# A minibinder for [ribosomal protein bS18]-alanine N-acetyltransferase

The starting design is a 91-residue minibinder that lies along an exposed strand of its target, the [ribosomal protein bS18]-alanine N-acetyltransferase of Enterobacterales. All structures and binding effects described here are computed, not measured.

Target sequence: MTAPLAAFAITQVVLDEATLFNIAVDPAFQRRGLGRELLTHLIRELETRDVFTLWLEVRASNVAAIALYESLGFNEATIRRNYYPTAEGREDAIIMALPIG

Starting design: HLKIIMFQVTKEELKELLKEGAKELYGEVSDEDVEKIFENVKKDSPSPNAEEVFKITFEALLNKLKKIEGEDLTLFKFPPGKIEIYYLQIN

Predicted complex (target, then binder):
Amino acid sequence: MTAPLAAFAITQVVLDEATLFNIAVDPAFQRRGLGRELLTHLIRELETRDVFTLWLEVRASNVAAIALYESLGFNEATIRRNYYPTAEGREDAIIMALPIG
Amino acid sequence: HLKIIMFQVTKEELKELLKEGAKELYGEVSDEDVEKIFENVKKDSPSPNAEEVFKITFEALLNKLKKIEGEDLTLFKFPPGKIEIYYLQIN
């Protein structure tokens, strides 16, 4: 029997930098802070491995995720204009970086 | 009680696992379809189909580990370019 999977994250570490490709929380478990818990765990793991920067990219319209990332110390590093397709055209991607350590 | 587990896979191993998961949902899938799933899941707000394939894939992987487990889920300190998958279970 498999215990319920409430959230997951996909990362890649190259040298002293990591990228968070995706983080998702099962809708049945949302609004319980699990995304923050998983990110906090990830950041601490990366610190023990002497990874100094965690990168991510996020749709500019994803205000809730950006607020979460900023609350954890991520800063906006650059913008890729018109990167994501939308129903009405295209949307910017925000590249954010977290210094670790 | 929260439990966080991490898996390290090569890109090729992850794509093979995704193909198995996608076959469970859709029957036959091409390598091209699997590549699309892999690339879609790396984007913010992936499609529901890509997320479902990932979920099925991780559940199958966890079950396989229980079968061969006697061992610890091992972390390589500085794995060169491997993809790392963290997931959170509630007991």

The binder's second strand pairs with the target's backbone through binder residues Glu84, Tyr86 and Leu88. Its first strand rests against the target helix bearing Leu34, Leu38 and His41. Its third helix covers target Phe8 and Ile10, while its second helix and the following loop reach target Phe21 and Asn22. Each variant is made from the current lead, the best design so far, and compared with it. Mutated residues always belong to the binder.

## Leu88→Lys

Leu88→Lys is predicted to loosen the binder's hold. Leu88, in the second strand, pairs with the backbone of target Ala6 and Ala7 and packs against target Ala7 and Leu34. The variant cannot be placed reliably, but a charge would plausibly be unwelcome on this nonpolar patch. The starting design remains the current lead.

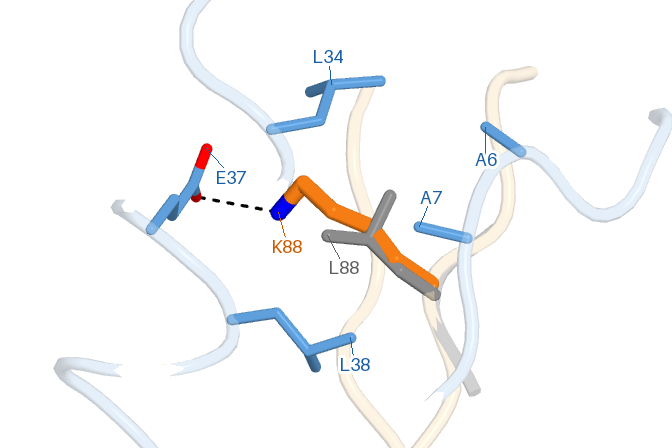
Leu88→Lys near target Ala7, Leu34 and Leu38, with the old side chain gray, the new one orange and target residues blue. Throughout, dashed lines are the polar contacts of just the one model drawn; the text counts only contacts that most of the models share.

## Ile4→Asn and Ile85→Leu

On this prediction, Ile4→Asn with Ile85→Leu would weaken binding. Ile4, in the first strand, lies against target Leu38 and His41, while Ile85, in the second, grazes target Ala9. No dependable pose emerges for the variant. Lost hydrophobic packing at position 4 may matter, but either mutation could be responsible, and both are dropped.

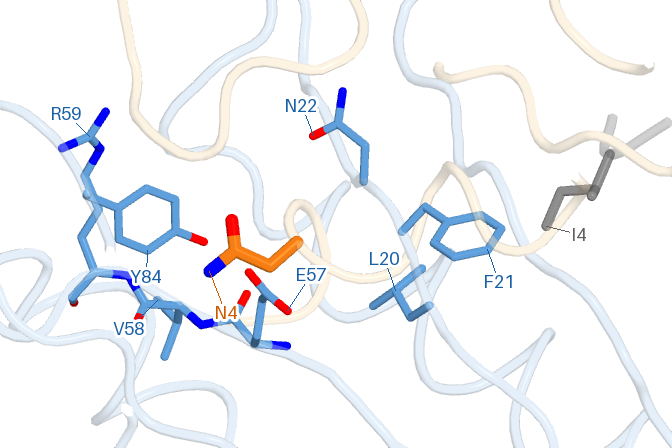
Ile4→Asn, with the variant laid onto the earlier pose and target Phe21, Asn22 and Arg59 drawn.

## Leu62→Arg and Glu84→Thr

Together, Leu62→Arg and Glu84→Thr are expected to help binding. Thr84 preserves the backbone pairing with target Thr11 and replaces a salt bridge to target Arg49 with a hydrogen bond. Position 62, in the third helix, goes from brushing target Thr2 to brushing target Leu5. Threonine's preference for strands may contribute, although the two effects cannot be separated. This variant becomes the current lead.

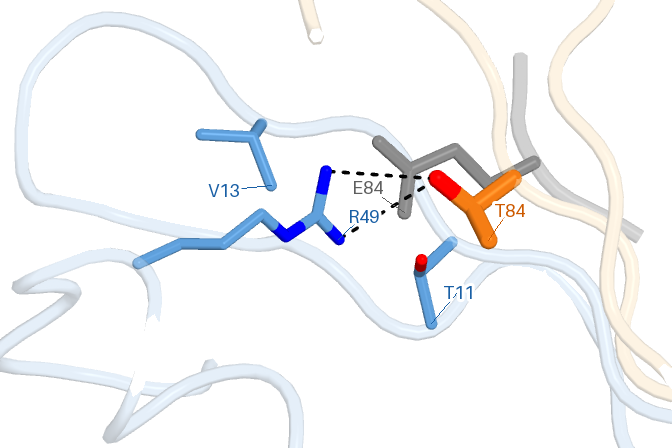
Glu84→Thr beside target Thr11, Val13 and Arg49.

## Leu2→Lys

With Leu2→Lys, the modelled hold is neither tighter nor looser. In the first strand, leucine touches target Leu34 and Glu37. Lysine gives up the former and forms a salt bridge with the latter, apparently an even trade. The current lead is unchanged.

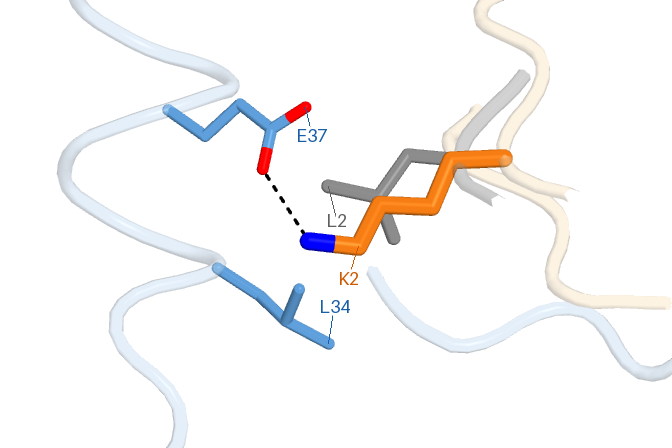
Leu2→Lys beside target Leu34 and Glu37.

## Asp44→Gly

By this calculation, Asp44→Gly would strengthen binding. In the current lead, this loop aspartate only skims target Arg59 and Tyr84. Glycine instead forms a backbone hydrogen bond with target Phe21, perhaps because a residue without a side chain lets the loop settle closer. Gly44 is carried forward.

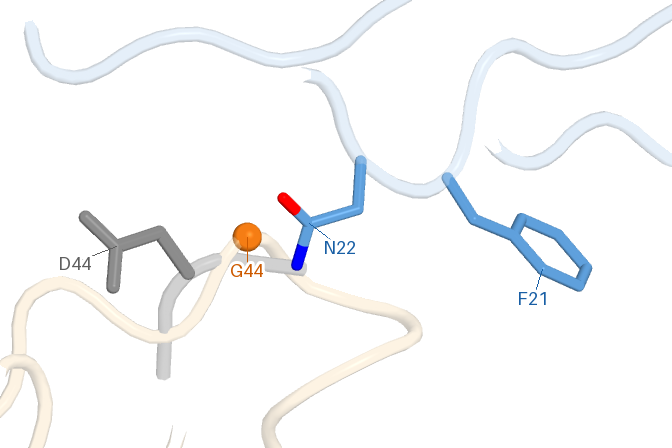
Asp44→Gly beside target Phe21 and Asn22.

## Pro46→Trp

Pro46→Trp is predicted to be neutral for binding. The loop proline rests on target Arg59 and Tyr84, and its backbone hydrogen-bonds to that arginine. Tryptophan retains only the packing against target Arg59, so its bulk brings no evident benefit. Pro46 stays.

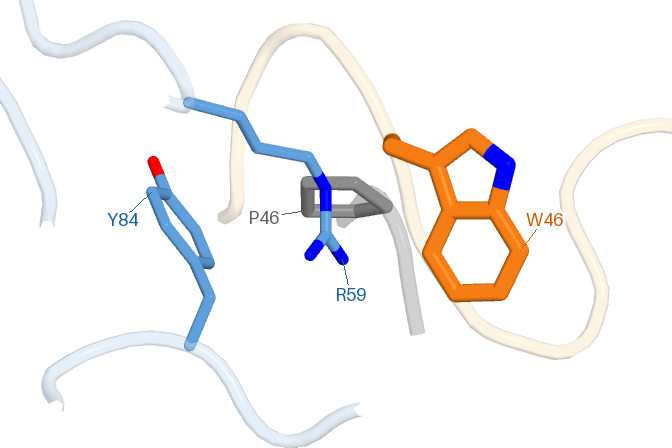
Pro46→Trp beside target Arg59 and Tyr84.

## Gly44→Thr

Gly44→Thr loosens the computed hold. Threonine keeps the backbone bond to target Phe21 and adds a hydrogen bond to the backbone of target Glu57, but binder Leu88 loses its packing against target Ala7 and Leu38. Since glycine outranks both aspartate and threonine, this loop may need its small size or flexibility. Gly44 stays.

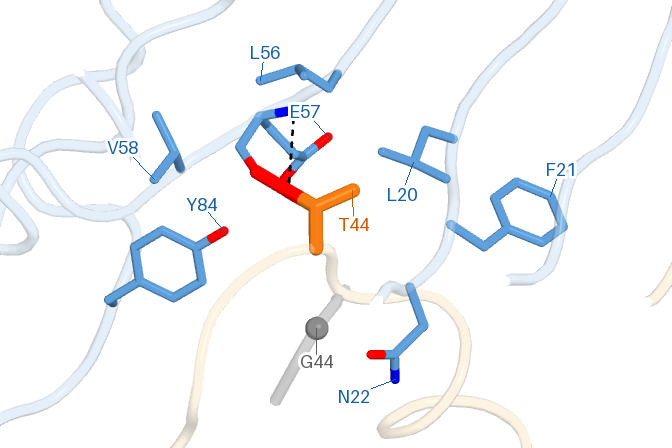
Gly44→Thr near target Phe21, Asn22 and Glu57.

## Val41→Ile and Phe54→Ser

On this prediction, Val41→Ile with Phe54→Ser would leave binding about the same. Position 41, in the second helix, loses its backbone hydrogen bond to target Asn22. In the third helix, Phe54 covers target Ala24, Val25 and Pro27, whereas serine scarcely reaches the target. Either the ring is dispensable or the mutations offset each other. The pair is set aside.

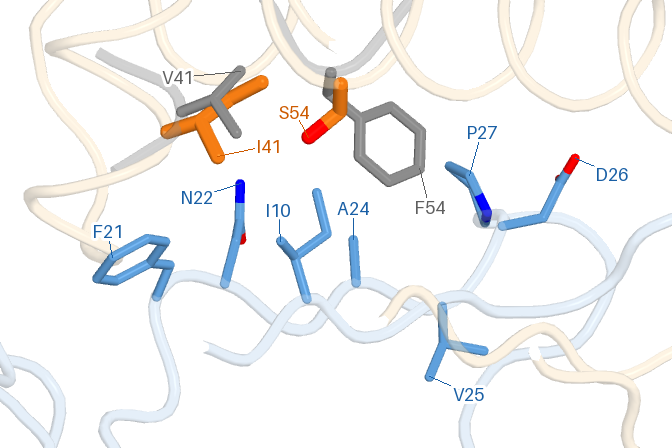
Phe54→Ser and Val41→Ile near target Ile10, Asn22, Ala24 and Val25.

## Ile85→Phe

Ile85→Phe is expected to hurt binding severely. Both side chains pack against target Ile10, but the hydrogen bonds from binder Lys82 to target Val13 and from binder Thr84 to target Arg49 disappear. The larger ring may disturb the paired strand, though the contacts do not fully explain so large a drop. Ile85 is retained.

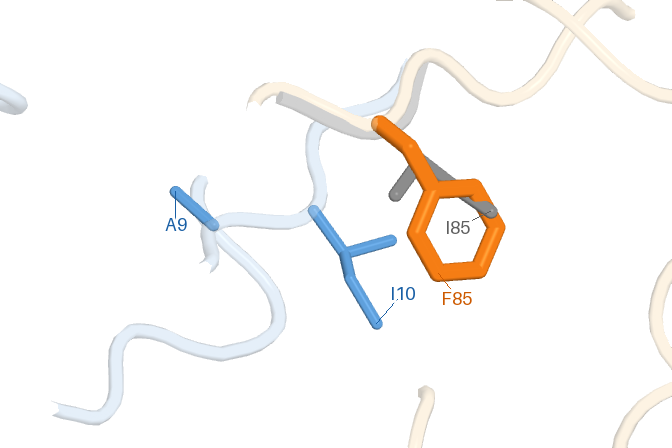
Ile85→Phe beside target Ala9 and Ile10.

## Met6→Val and Phe58→Tyr

Met6→Val with Phe58→Tyr leaves the predicted hold essentially unchanged. In the first strand, the shorter valine loses methionine's contact with target Glu45. In the third helix, Phe58 spans target Leu5 through Phe8, while tyrosine packs against target Leu5 and hydrogen-bonds to its backbone. Gains and losses may balance, and neither mutation is kept.

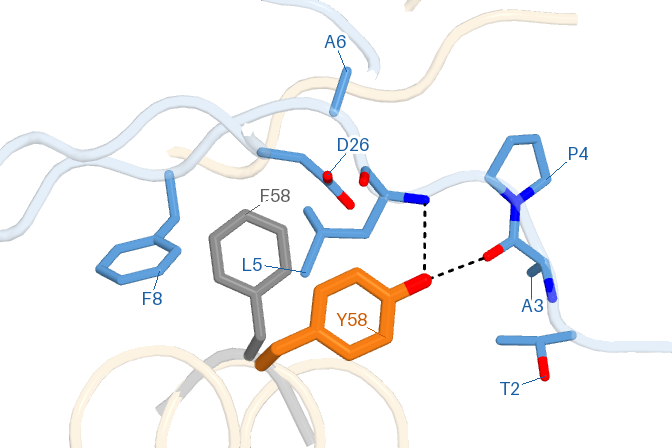
Phe58→Tyr near target Leu5, Ala6 and Phe8.

## Pro80→Tyr

As modelled, Pro80→Tyr would make binding weaker. The loop proline lightly touches target Val13, and tyrosine finds no lasting contact. The binder shifts, losing the packing of its Ile4 against target Leu38 and its Met6 against target Glu45. Proline's rigidity may help shape the loop, and Pro80 stays.

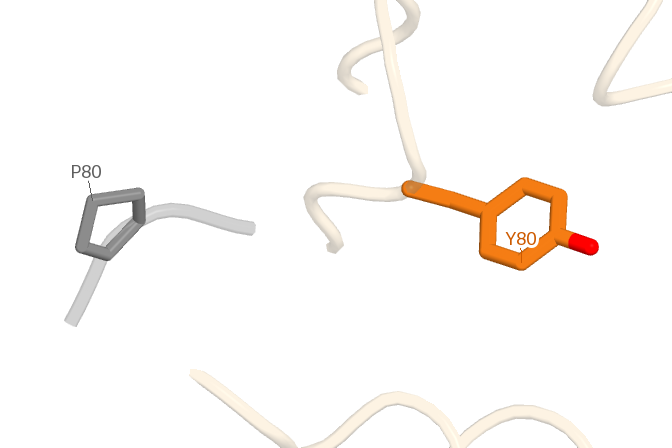
Pro80→Tyr, with the old binder laid onto the new pose and no target residue near enough to draw.

## Phe58→Gln

Phe58→Gln is computed to be neutral for binding. Glutamine gives up the ring's contacts with target Ala6, Ala7 and Phe8, but hydrogen-bonds to target Asp26 and the backbone of target Leu5. As with tyrosine, polar bonds may compensate for reduced packing. The current lead keeps Phe58.

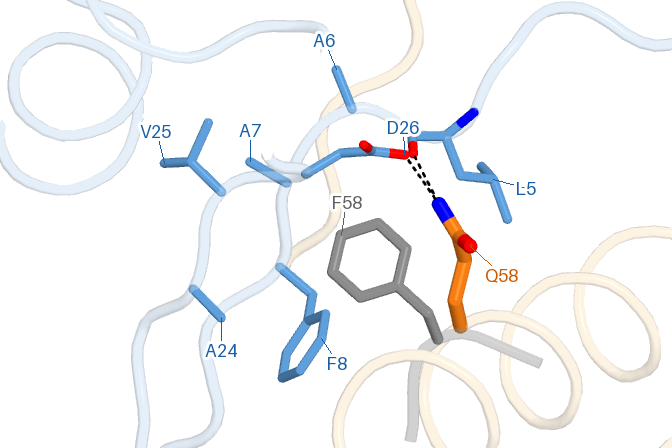
Phe58→Gln near target Leu5, Phe8 and Asp26.

## Tyr87→Ala

Tyr87→Ala makes the predicted hold much tighter. In the second strand, tyrosine leans on target Leu5, whereas alanine only grazes target Leu5 and Ala7. The gains appear elsewhere: binder Arg62 forms a salt bridge with target Asp26, and binder Gln89 meets target Pro4. Removing the ring may relieve crowding and let its neighbors fit better. This variant becomes the current lead.

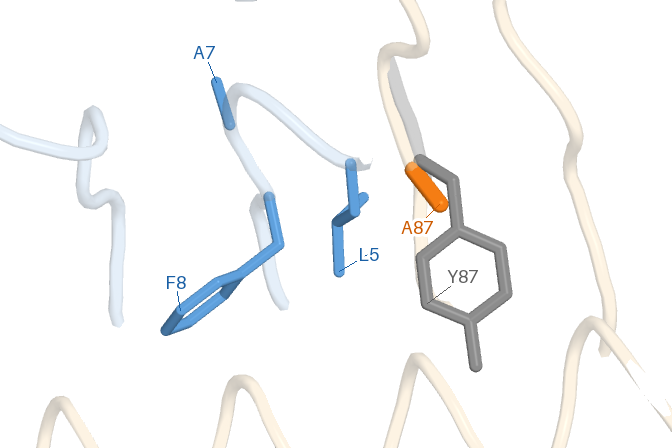
Tyr87→Ala beside target Leu5, Ala7 and Phe8.

## Leu2→Lys and Val41→Ile

On this prediction, Leu2→Lys with Val41→Ile would make binding stronger. Lys2 adds a salt bridge to target Glu37. Ile41 keeps the backbone hydrogen bond to target Asn22 and, being one carbon larger, also packs against it. Each mutation appeared earlier in a neutral variant, but the surrounding design has changed, so neither can take sole credit. Both are carried forward.

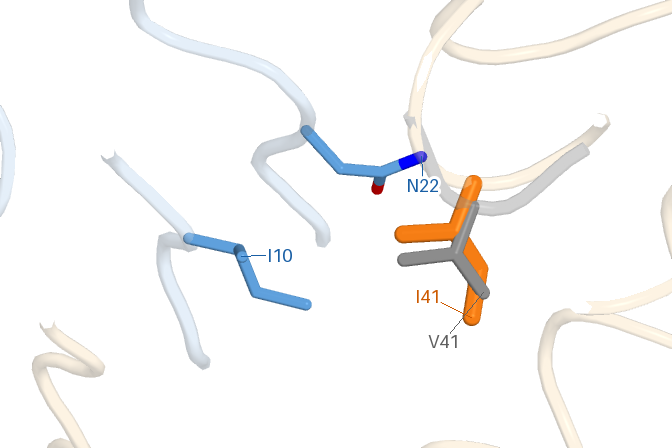
Val41→Ile beside target Ile10 and Asn22.

## Lys2→Arg and Ile41→His

Lys2→Arg with Ile41→His is predicted to hurt binding. Arginine preserves the salt bridge to target Glu37 and touches target Leu34. Histidine packs against target Phe8, Ile10 and Asn22, hydrogen-bonding to the last. These contacts do not explain the decline. Burying a polar ring beside nonpolar residues may be costly, but the mutations are not tested separately, and both are dropped.

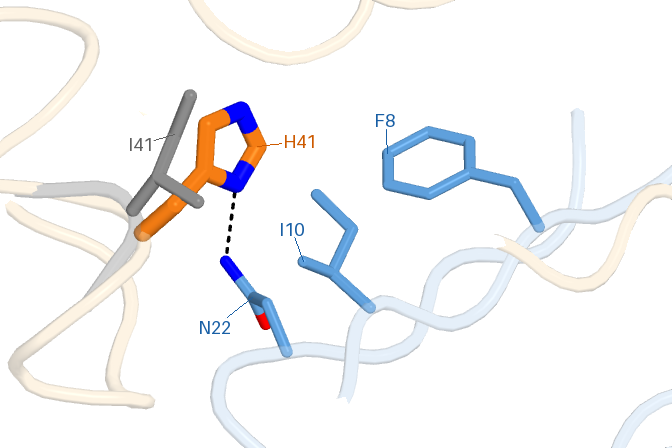
Ile41→His beside target Phe8, Ile10 and Asn22.

## Phe54→Gln

Phe54→Gln neither tightens nor loosens the modelled hold. Glutamine still meets target Ala24 but loses target Val25 and Pro27. Together with the serine variant, this suggests that the ring adds little despite the surface it covers. The current lead is unchanged.

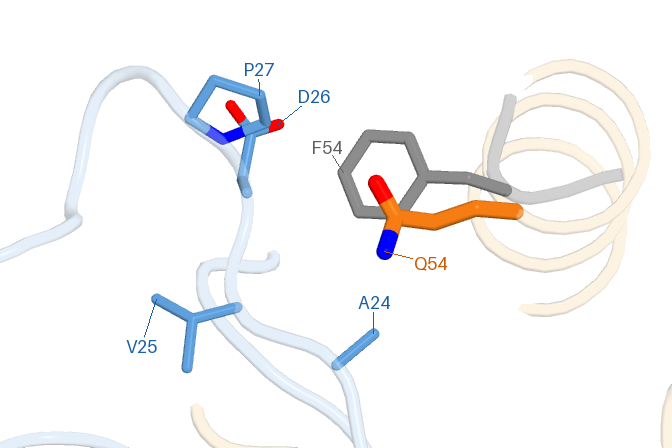
Phe54→Gln beside target Ala24, Val25, Asp26 and Pro27.

## Phe76→Thr

By this calculation, Phe76→Thr would strengthen binding. The loop phenylalanine has no persistent contact with the target, and threonine only brushes target Arg49, so direct contacts explain little. A smaller, polar residue may simply suit the loop better. Thr76 joins the current lead.

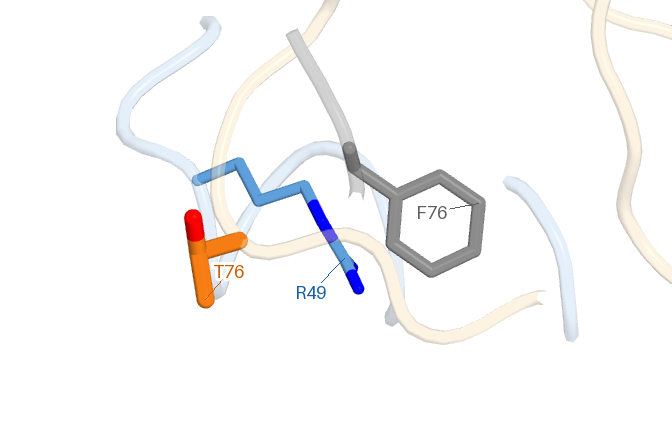
Phe76→Thr near target Arg49, with the old binder laid onto the new pose.

## Lys43→Tyr and Phe78→Leu

Lys43→Tyr with Phe78→Leu is expected to hurt binding. Position 43, in the second helix, trades a backbone hydrogen bond to target Tyr84 for packing against target Tyr83. The loop residue Phe78 nestles among target Val13, Leu46, Arg49 and Val51, of which leucine reaches only the arginine. Underfilling this largely nonpolar pocket is a plausible cause, though position 43 may share the blame. Neither mutation is kept.

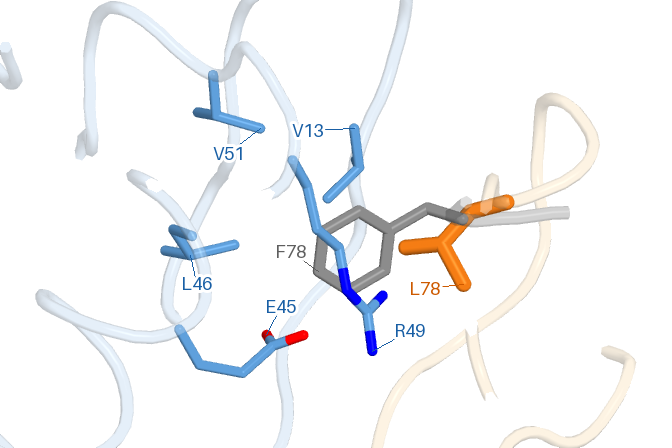
Phe78→Leu near target Val13, Leu46, Arg49 and Val51.

## Ile41→Leu

With Ile41→Leu, the computed hold stays about the same. Leucine preserves the backbone hydrogen bond to target Asn22 and adds packing against target Phe8, Ile10 and Asn22. The site appears to accept either aliphatic shape, with no reward for the extra contact. Ile41 stays.

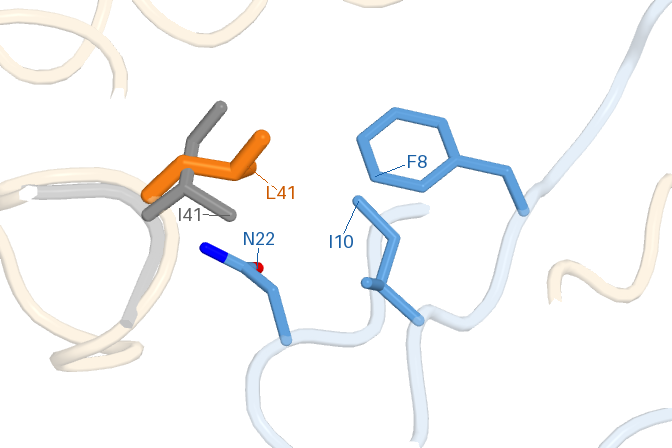
Ile41→Leu beside target Phe8, Ile10 and Asn22.

## The final design

The best design carries Leu2→Lys, Val41→Ile, Asp44→Gly, Leu62→Arg, Phe76→Thr, Glu84→Thr and Tyr87→Ala. Its predicted binding is far better than that of the start, and its interface is modelled with confidence.

Final sequence: HKKIIMFQVTKEELKELLKEGAKELYGEVSDEDVEKIFENIKKGSPSPNAEEVFKITFEALRNKLKKIEGEDLTLTKFPPGKITIYALQIN

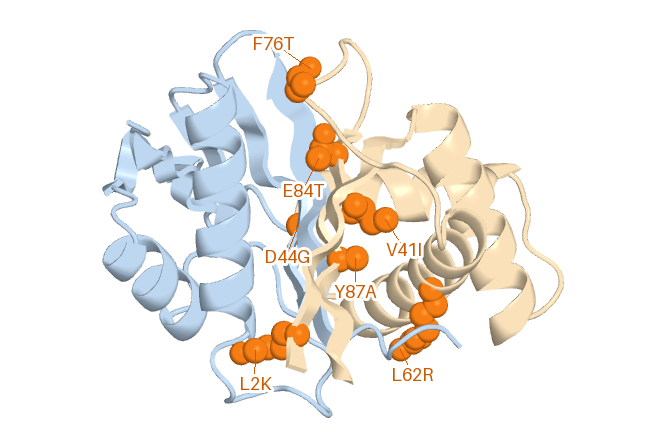
The final complex, with the target pale blue, the binder pale orange and side chains that differ from the start as orange spheres.

## What this target wants from a binder

The predictions favor an interface built on binder residues 84 to 90, paired with the target's backbone from Pro4 to Thr11. Along this strand they favor isoleucine at 85 against target Ile10, a small residue at 87, and nonpolar leucine at 88 against target Ala7 and Leu34. Binder Tyr86 and Ile90 also pack extensively, though neither is varied.

Around the strand, they favor glycine at binder position 44, beside target Phe21, with proline at 80 and threonine at 76. Evidence from paired mutations is less certain, but supports binder Ile4 against the target helix, Phe78 in the pocket by target Val13, Thr84 with Arg62, and Lys2 with an aliphatic residue at 41. In the final model, binder Lys2 and Arg62 complement the negative charges of target Glu37 and Asp26. Binder positions 54 and 58 tolerate polar replacements.

The predictions argue most strongly against phenylalanine at binder position 85, and also against lysine at 88, tyrosine at 80 or 87, and aspartate or threonine at 44. At positions 44, 76 and 87, they favor the smallest side chain tried.